# Mutational analysis of a nanobody against a DUF35 protein

The target is a DUF35 domain-containing protein from Erysipelotrichaceae.

Target sequence: MKRYTKNNHPVQKCHATVIGTSEQSYTPVPGYEPSRPLYEIQFETPDGPISFEVSRFAFPLLESGMKGELVWQGPDIISFEPWIQ

Starting nanobody, numbered sequentially rather than by an antibody scheme: QVQLQESGGGLVQAGGSLRLSCTTSGFTSSIILISWFRQAPGEEREFVGAIRWKGRVIDYADSVEGRFTISRDNAKNTFYLQMNSLKTEDTAVYYCARLKAVYADGLREPNYDVWGQGTQVTVSS

Predicted structure:
């Protein structure tokens, strides 16, 4: 049985700003099903930009310009808590 | 501490209307959105709809769309669920819940950290 571990990636936190949102799908050939939409959010952080895939349910909650606490582990976003406007 | 309190439940005949309220108290500056859930006897808790505290409604469950409307009183920390054209299958305990952060999987039930006690809605035929 293959073990799955995230122990090589610490949970990281920083103050971040949402600087981009994108939704993309693609139908390469007529008659093929389109790919499922890819929902991505780009954050500006003190160490430069970083992007994460989010669910279709999380995507509409995020808008460019939001500032707050970004929490992630390796390639996976955990949460983003916006500061109050 | 943020607290949520539902009110406005009761007995109503099918085809009727009822308005529920969800009053927030305490420090509200970290509320991203309020969602309504409901739970019928013997069933799992079901999402009803969600509204951003500084914006418009972002979702309704298919089963209530067109009949239920979520709104906010701009002058108060109160959210409303207006329920029209009520059906017997709408009978449930209705809860409001707070989402304080955006999680990767969005509006799923475990992401809500504050829940009201619930208000009973009973729709008679």
């Amino acid at each position: 049985m293959k073990r799955y571990t995230k122990n090589n990636h610490p949970v990281q936190k920083c103050h971040a700003t949402v600087i981009g949102t994108s939704e993309q799908s693609y139908t390469p050939v007529p008659g093929y099903e389109p790919s499922r939409p890819l929902y991505e959010i780009q954050f500006e952080t003190p160490d430069g930009p970083i992007s994460f895939e989010v669910s279709r349910f999380a995507f509409p909650l995020l808008e460019s310009g939001m500032k707050g606490e970004l929490v992630w582990q390796g390639p996976d976003i955990i949460s983003f808590e916006p500061w109050i406007q | 501490q943020v607290q949520l309190q539902e009110s406005g439940g009761g007995l109503v005949q099918a085809g009727g209307s009822l308005r529920l309220s969800c009053t927030t108290s305490g420090f509200t500056s970290s509320i991203i959105l309020i969602s309504w859930f409901r739970q019928a006897p013997g069933e799992e808790r079901e999402f009803v709809g969600a509204i951003r505290w500084k914006g418009r409604v972002i979702d309704y469950a298919d089963s209530v769309e067109g009949r239920f409307t979520i709104s906010r009183d701009n002058a108060k920390n109160t959210f409303y669920l207006q329920m029209n054209s009520l059906k017997t299958e709408d009978t449930a305990v209705y809860y409001c819940a707070r989402l304080k952060a955006v999680y990767a999987d969005g509006l799923r039930e475990p992401n809500y950290d504050v829940w009201g006690q619930g208000t009973q809605v009973t729709v008679s035929s």

All structures and binding effects described here are computed, not measured.

## 1. I32V and G106Y

In the starting binder, I32 in CDR1 rests against target P82, and G106 in CDR3 grazes target S55, F57 and A58. On this prediction, I32V with G106Y would make binding weaker. No reliable complex emerges. Valine may lose packing against the proline, or tyrosine may not fit where glycine does.

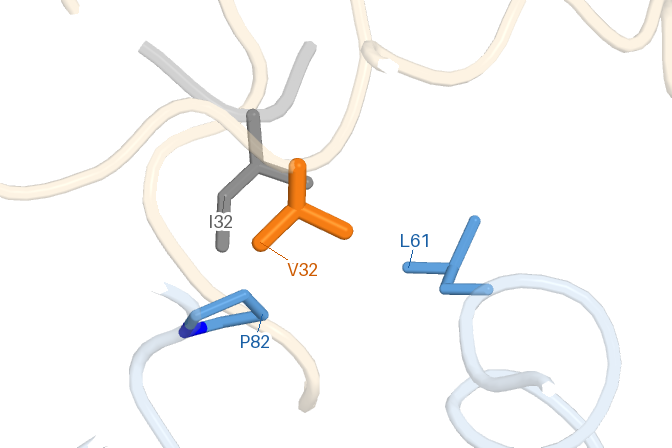
I32V near target L61 and P82, with the old side chain gray, the new one orange and target residues blue. Throughout, dashed lines are the polar contacts of just the one model drawn; the text counts only contacts that most of the models share.

## 2. W53N, I58L and A101F

In CDR2, binder W53 and I58 brush target I84 and L61, respectively, while A101 in CDR3 lies against target E81. With these three mutations, predicted binding gets worse. The binder cannot be placed with confidence. A phenyl ring may be too large beside target E81, although the CDR2 mutations could also be responsible.

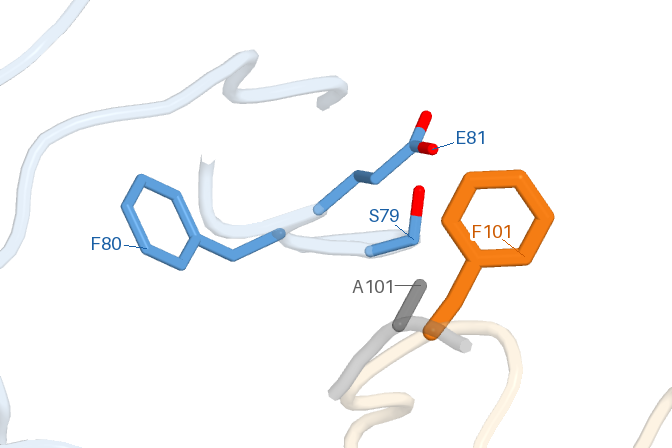
A101F beside target S79, F80 and E81.

## 3. A101W and G106L

Both mutations enlarge small CDR3 residues: A101, against target E81, and G106, near target S55, F57 and A58. The pair seems to diminish predicted affinity. The binding geometry is uncertain, but added bulk plausibly keeps the loop from settling onto the target.

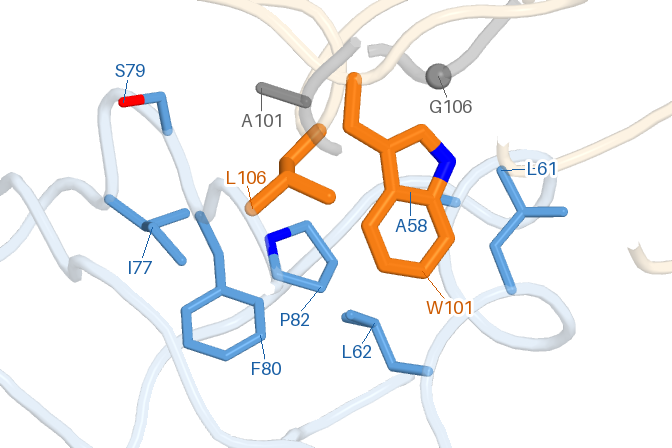
A101W and G106L with target A58, L61, S79 and F80.

## 4. R52M

Binder R52 in CDR2 lies against target E63 and forms a salt bridge with it. With methionine in its place, computed binding roughly holds. M52 meets target L61 instead, so a hydrophobic contact may compensate for the lost charge pair. The starting design remains the current lead.

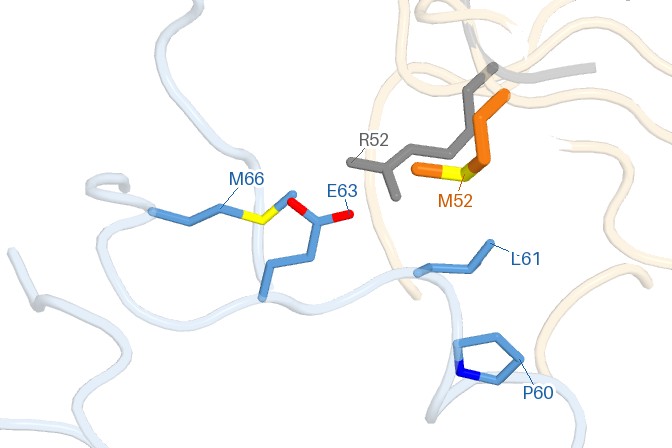
R52M among target P60, L61, E63 and M66.

## 5. W53Q and V102L

Binder W53 skims target I84. Binder V102 in CDR3 nestles among target A58, L61 and L62 and shares a backbone hydrogen bond with target F80. The prediction for this pair is reduced binding. No dependable structure results. The hydrophobic site may fit valine too closely to accept leucine, though W53Q is not tested separately.

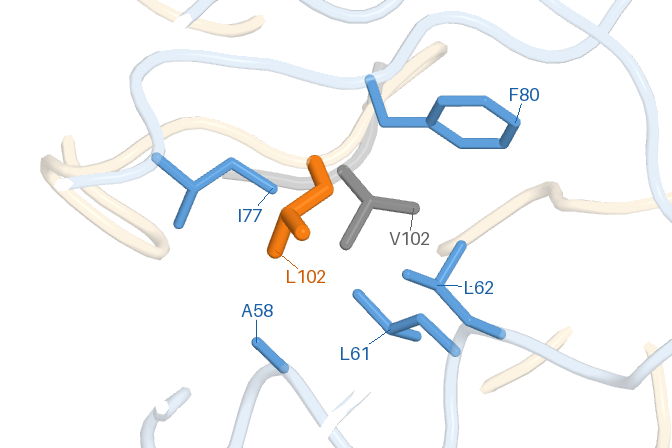
V102L among target A58, L61, L62 and F80.

## 6. K54S, K100V and A101V

Binder K54 in CDR2 lightly contacts target Q85. In CDR3, K100 forms a salt bridge with target E81, which A101 also touches. This variant is modelled to engage the target less strongly than the current lead. Its contacts are unresolved. Two adjacent β-branched residues might strain CDR3, but no single mutation can be blamed.

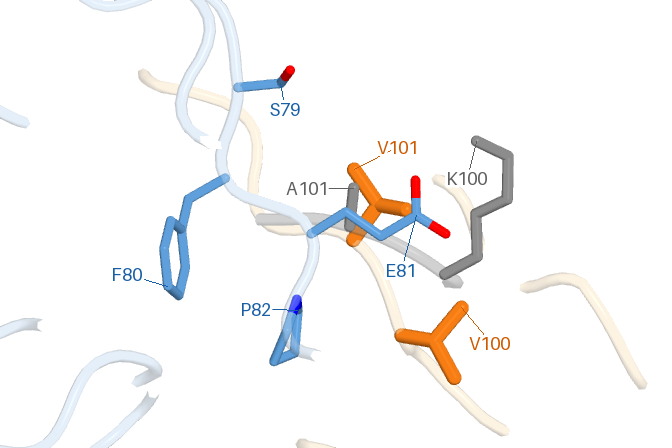
K100V and A101V beside target S79 through P82.

## 7. A101N

This mutation puts a polar amide where the binder's alanine meets target E81. On this prediction, A101N would make binding weaker. The complex is poorly defined, and the position may prefer a compact nonpolar side chain to one that must shed water without gaining a good partner.

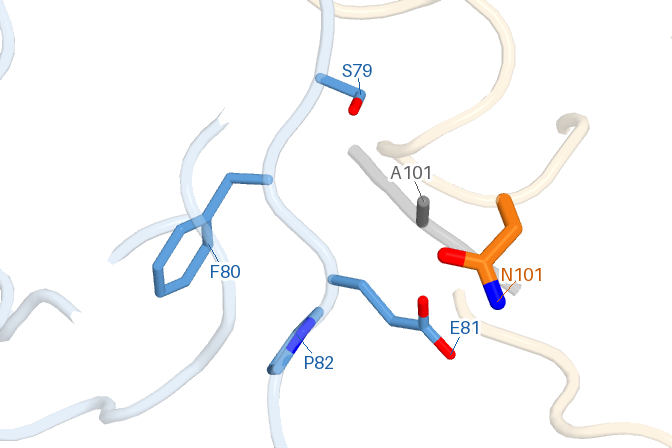
A101N beside target S79 through P82.

## 8. S29Y, Y103N and A104W

Binder S29 in CDR1 contacts target I84. In CDR3, Y103 rests on target S79, and the A104 backbone hydrogen-bonds to target S55. When all three change, predicted binding gets worse. No convincing placement is found. The new rings may crowd the interface, or asparagine may be too short to replace tyrosine.

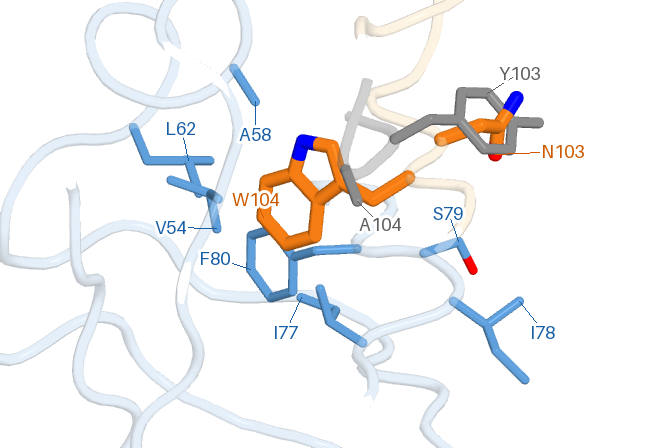
Y103N and A104W with target V54, A58, I78 and S79.

## 9. R52M, K100A and Y112F

Binder R52 and K100 form salt bridges with target E63 and E81, respectively, whereas Y112 in CDR3 has no persistent target contact. Together, the mutations seem to enhance predicted affinity, and this design becomes the current lead.

M52 settles against target L61, A100 only grazes target E81 and P82, and F112 stays off the interface. Binder L33 loses its packing with target L61, but binder R56 gains a salt bridge to target E63 and a hydrogen bond to the target P60 backbone. Removing R52 may free the glutamate for R56. Because R52M alone changes little, the gain appears to need at least one of the other mutations.

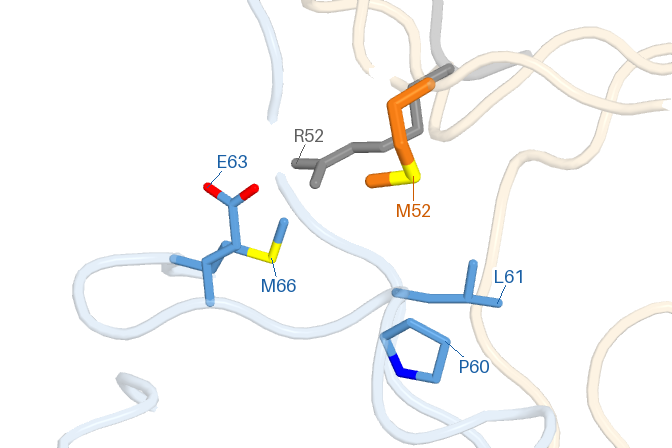
R52M with target P60, L61, E63 and M66.

## 10. R56M

Binder R56 in CDR2 now links to target E63 and the target P60 backbone. With R56M, computed binding worsens. The binder has no well-defined position, plausibly because methionine offers neither the charge nor the hydrogen-bond donors of arginine.

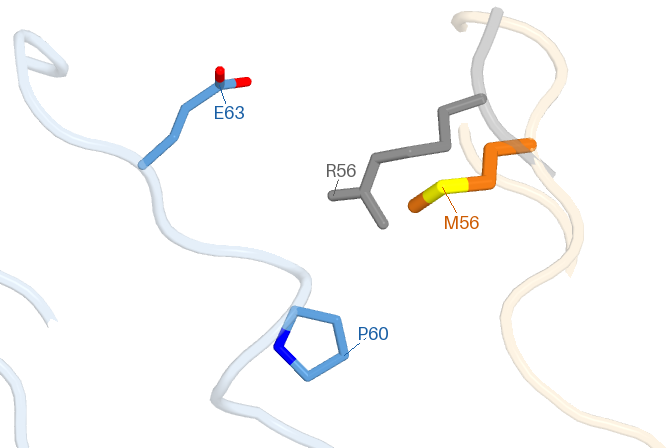
R56M near target P60 and E63.

## 11. A101V

Binder A101 still lies against target E81, and its neighbor at position 100 is now alanine. The prediction for A101V is enhanced binding, and the mutation joins the current lead. Valine keeps the same partner, and its extra methyl groups may fill the space better. The loss in design 6 therefore probably reflects the different residues accompanying it there.

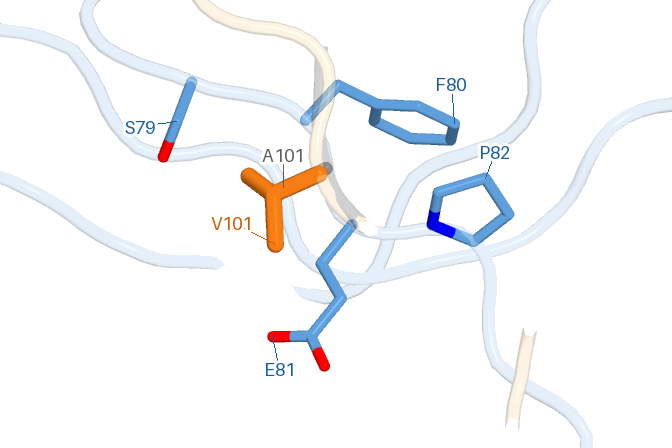
A101V beside target S79 through P82.

## 12. K54S and Y103R

In the current lead, K54 just reaches target E63 and Y103 lies on target S79. The double variant is modelled to engage the target more strongly, and both mutations are carried forward. S54 hydrogen-bonds to target E63, while R103 preserves the contact with target S79. A short hydroxyl side chain may meet the carboxylate better than a flexible lysine, although the two contributions are not separated.

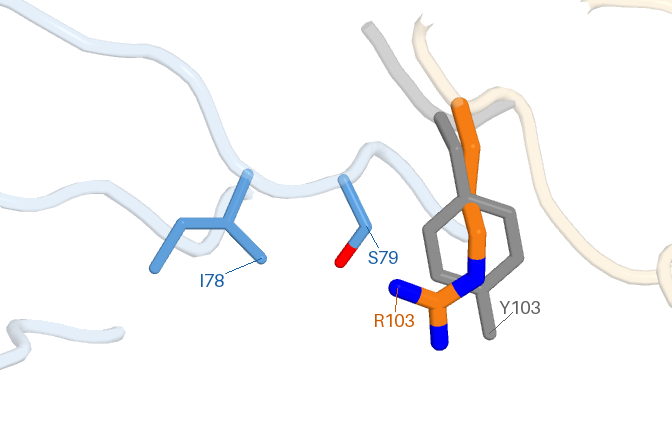
Y103R beside target I78 and S79.

## 13. M52Y, R56I and R98L

Binder M52 contacts target L61 and E63, binder R56 bonds to target P60 and E63, and R98 in CDR3 skims target I84. On this prediction, the three mutations would make binding much weaker. No reliable complex is obtained. Losing the polar bonds of R56 is a likely contributor, consistent with design 10.

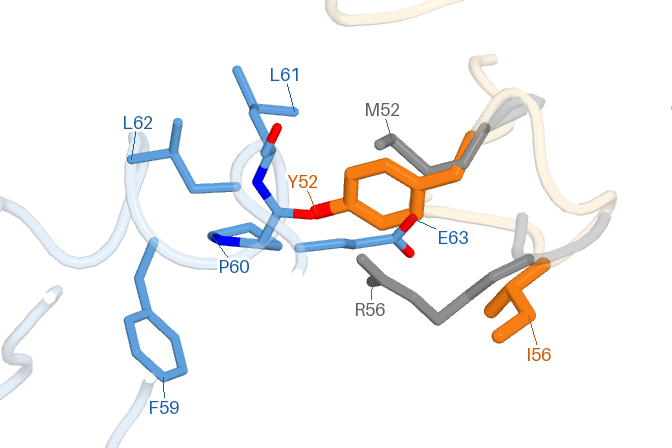
M52Y and R56I near target P60, L61 and E63, with the variant superposed on the earlier design's pose.

## 14. I58L and V101A

Binder I58 covers target P60 and L61, and binder V101 contacts target E81. With this pair, predicted binding gets much worse. L58 retains only target P60, while A101 still meets target E81. New contacts from binder S29 to target I84, and from binder S30 to target E81 and P82, do not compensate. Undoing the gain of design 11 and losing leucine packing may both contribute.

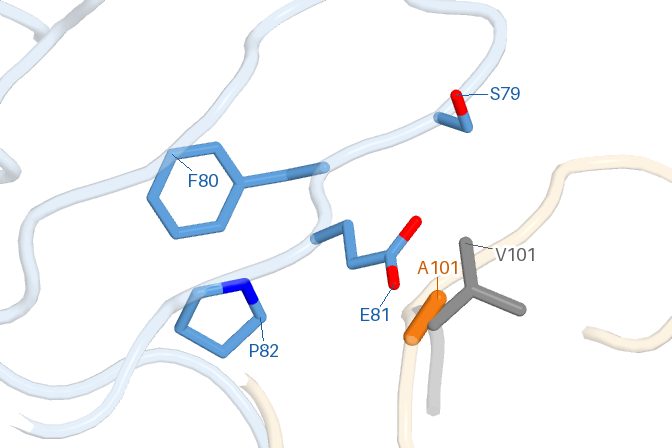
V101A beside target S79 through P82.

## 15. F27H and L33M

In CDR1, F27 and L33 make only glancing contact with target Q85 and L61, respectively. The mutations seem to diminish predicted affinity sharply. The binder's placement becomes uncertain, which such slight contacts do not explain. Either residue might help to shape the loop.

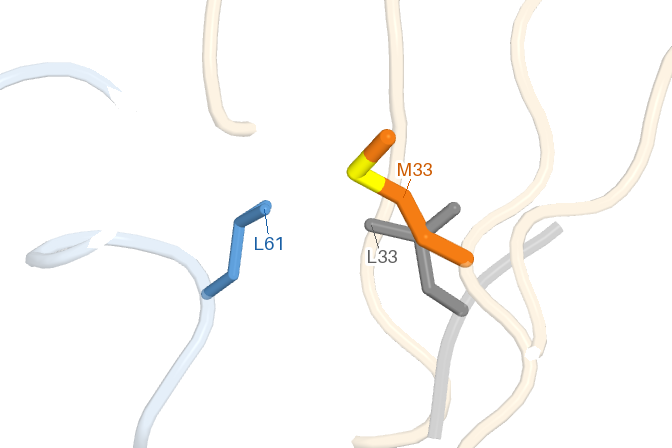
L33M near target L61.

## 16. M52R and A100V

Binder M52 lies against target L61 and E63, and binder A100 sits at the edge of target E81 and P82. With M52R and A100V, computed binding worsens greatly. The new contacts cannot be assigned. Arginine might compete with binder R56 for target E63, and the adjacent CDR3 valines of design 6 also recur here.

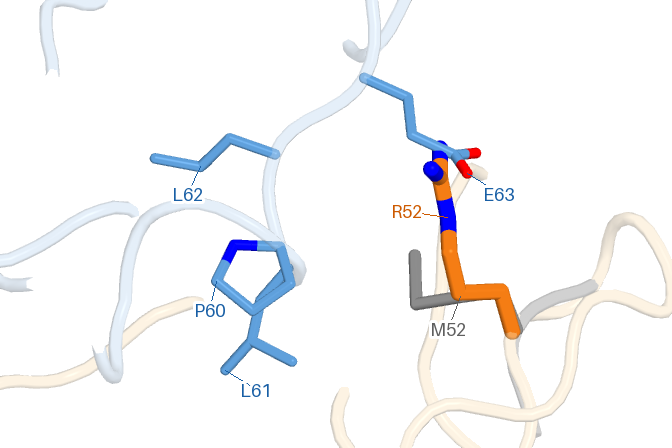
M52R near target P60 through E63, with the variant superposed on the earlier design's pose.

## 17. L99S

Binder L99 in CDR3 makes marginal contact with target L61. The prediction for L99S is greatly reduced binding. Serine has no lasting target contact, although binder I32 and W53 gain packing with target I84, and binder L33 with target L61. These changes do not account for the loss, so the leucine may support the binding loops from within.

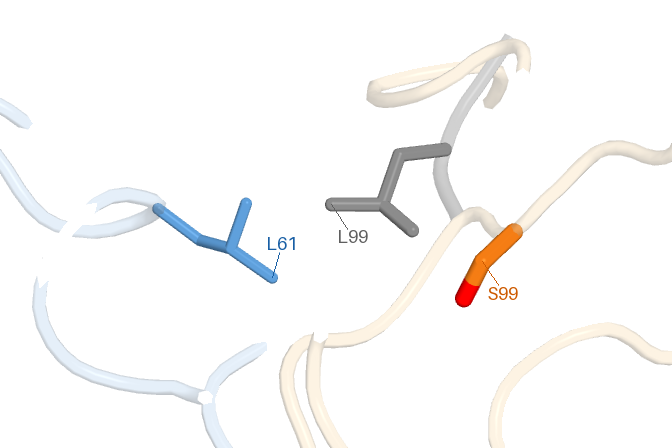
L99S near target L61.

## 18. S30M and R103V

Binder S30 in CDR1 brushes target P82, W83 and I84, and binder R103 lies along target S79. This variant is modelled to engage the target far less strongly than the current lead. M30 gains packing with target P82, but V103 scarcely reaches target I78 and S79, and binder I58 loses target L61. Position 103 may need a long side chain, though S30M could also shift the binder.

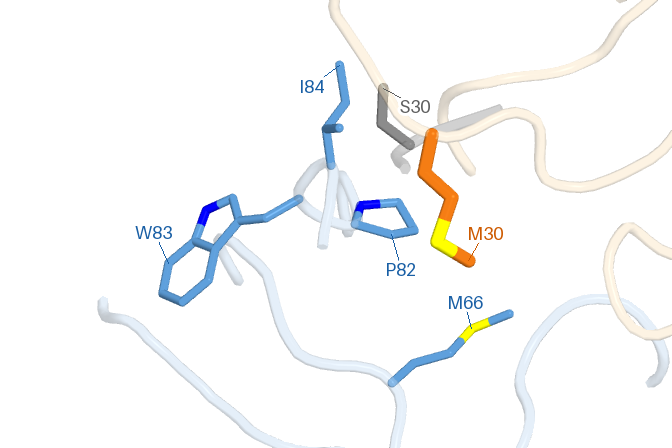
S30M near target M66, P82, W83 and I84, with the old binder superposed on the new pose.

## 19. G26T and T28N

Neither G26 nor T28 in CDR1 makes a sustained target contact. On this prediction, G26T with T28N would make binding stronger, and both are kept. T26 remains off the interface, N28 grazes target I84, and binder R56 adds packing against target E63. The contacts explain little, so an indirect effect on loop shape is possible.

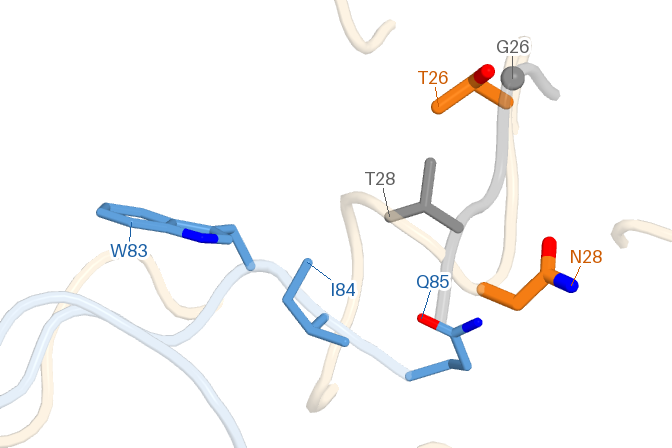
G26T and T28N near target W83, I84 and Q85.

## Overall best design

Design 19 is the best overall and is predicted to bind far better than the start, with a confidently modelled interface. It carries G26T, T28N, R52M, K54S, K100A, A101V, Y103R and Y112F.

Final sequence: QVQLQESGGGLVQAGGSLRLSCTTSTFNSSIILISWFRQAPGEEREFVGAIMWSGRVIDYADSVEGRFTISRDNAKNTFYLQMNSLKTEDTAVYYCARLAVVRADGLREPNFDVWGQGTQVTVSS

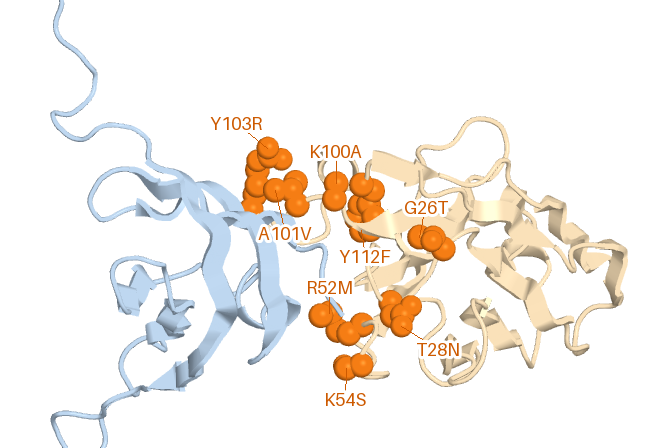
The whole final complex, with the target pale blue, the binder pale orange and side chains that differ from the start as orange spheres.

## What the target favors

The predictions favor aliphatic and other nonpolar side chains around target L61, supplied by binder M52, I58, V102 and L107. V102 also reaches target A58 and L62, while binder I32 covers a second patch at target M66, P82 and I84. Backbone hydrogen bonds from binder V102 to target F80 and from binder A104 to target S55 anchor CDR3.

Around target E63, the favored arrangement is arginine at binder position 56, serine at 54 and uncharged methionine at 52. Along the target strand from S79 to P82, it is alanine at binder position 100, valine at 101 and a long side chain such as arginine at 103. Valine at 101 helps on its own, although it is not among the main contacts of the final model. Neither starting salt bridge appears essential.

The predictions argue most directly against removing binder R56, placing asparagine at 101 or replacing L99 with serine. Evidence against bulky residues at binder positions 101, 102, 104 and 106, or shorter ones at 103, is less direct because it comes from combined mutations. Finally, slight contact with the target does not make a position safe to change, since such residues may hold the loops in shape.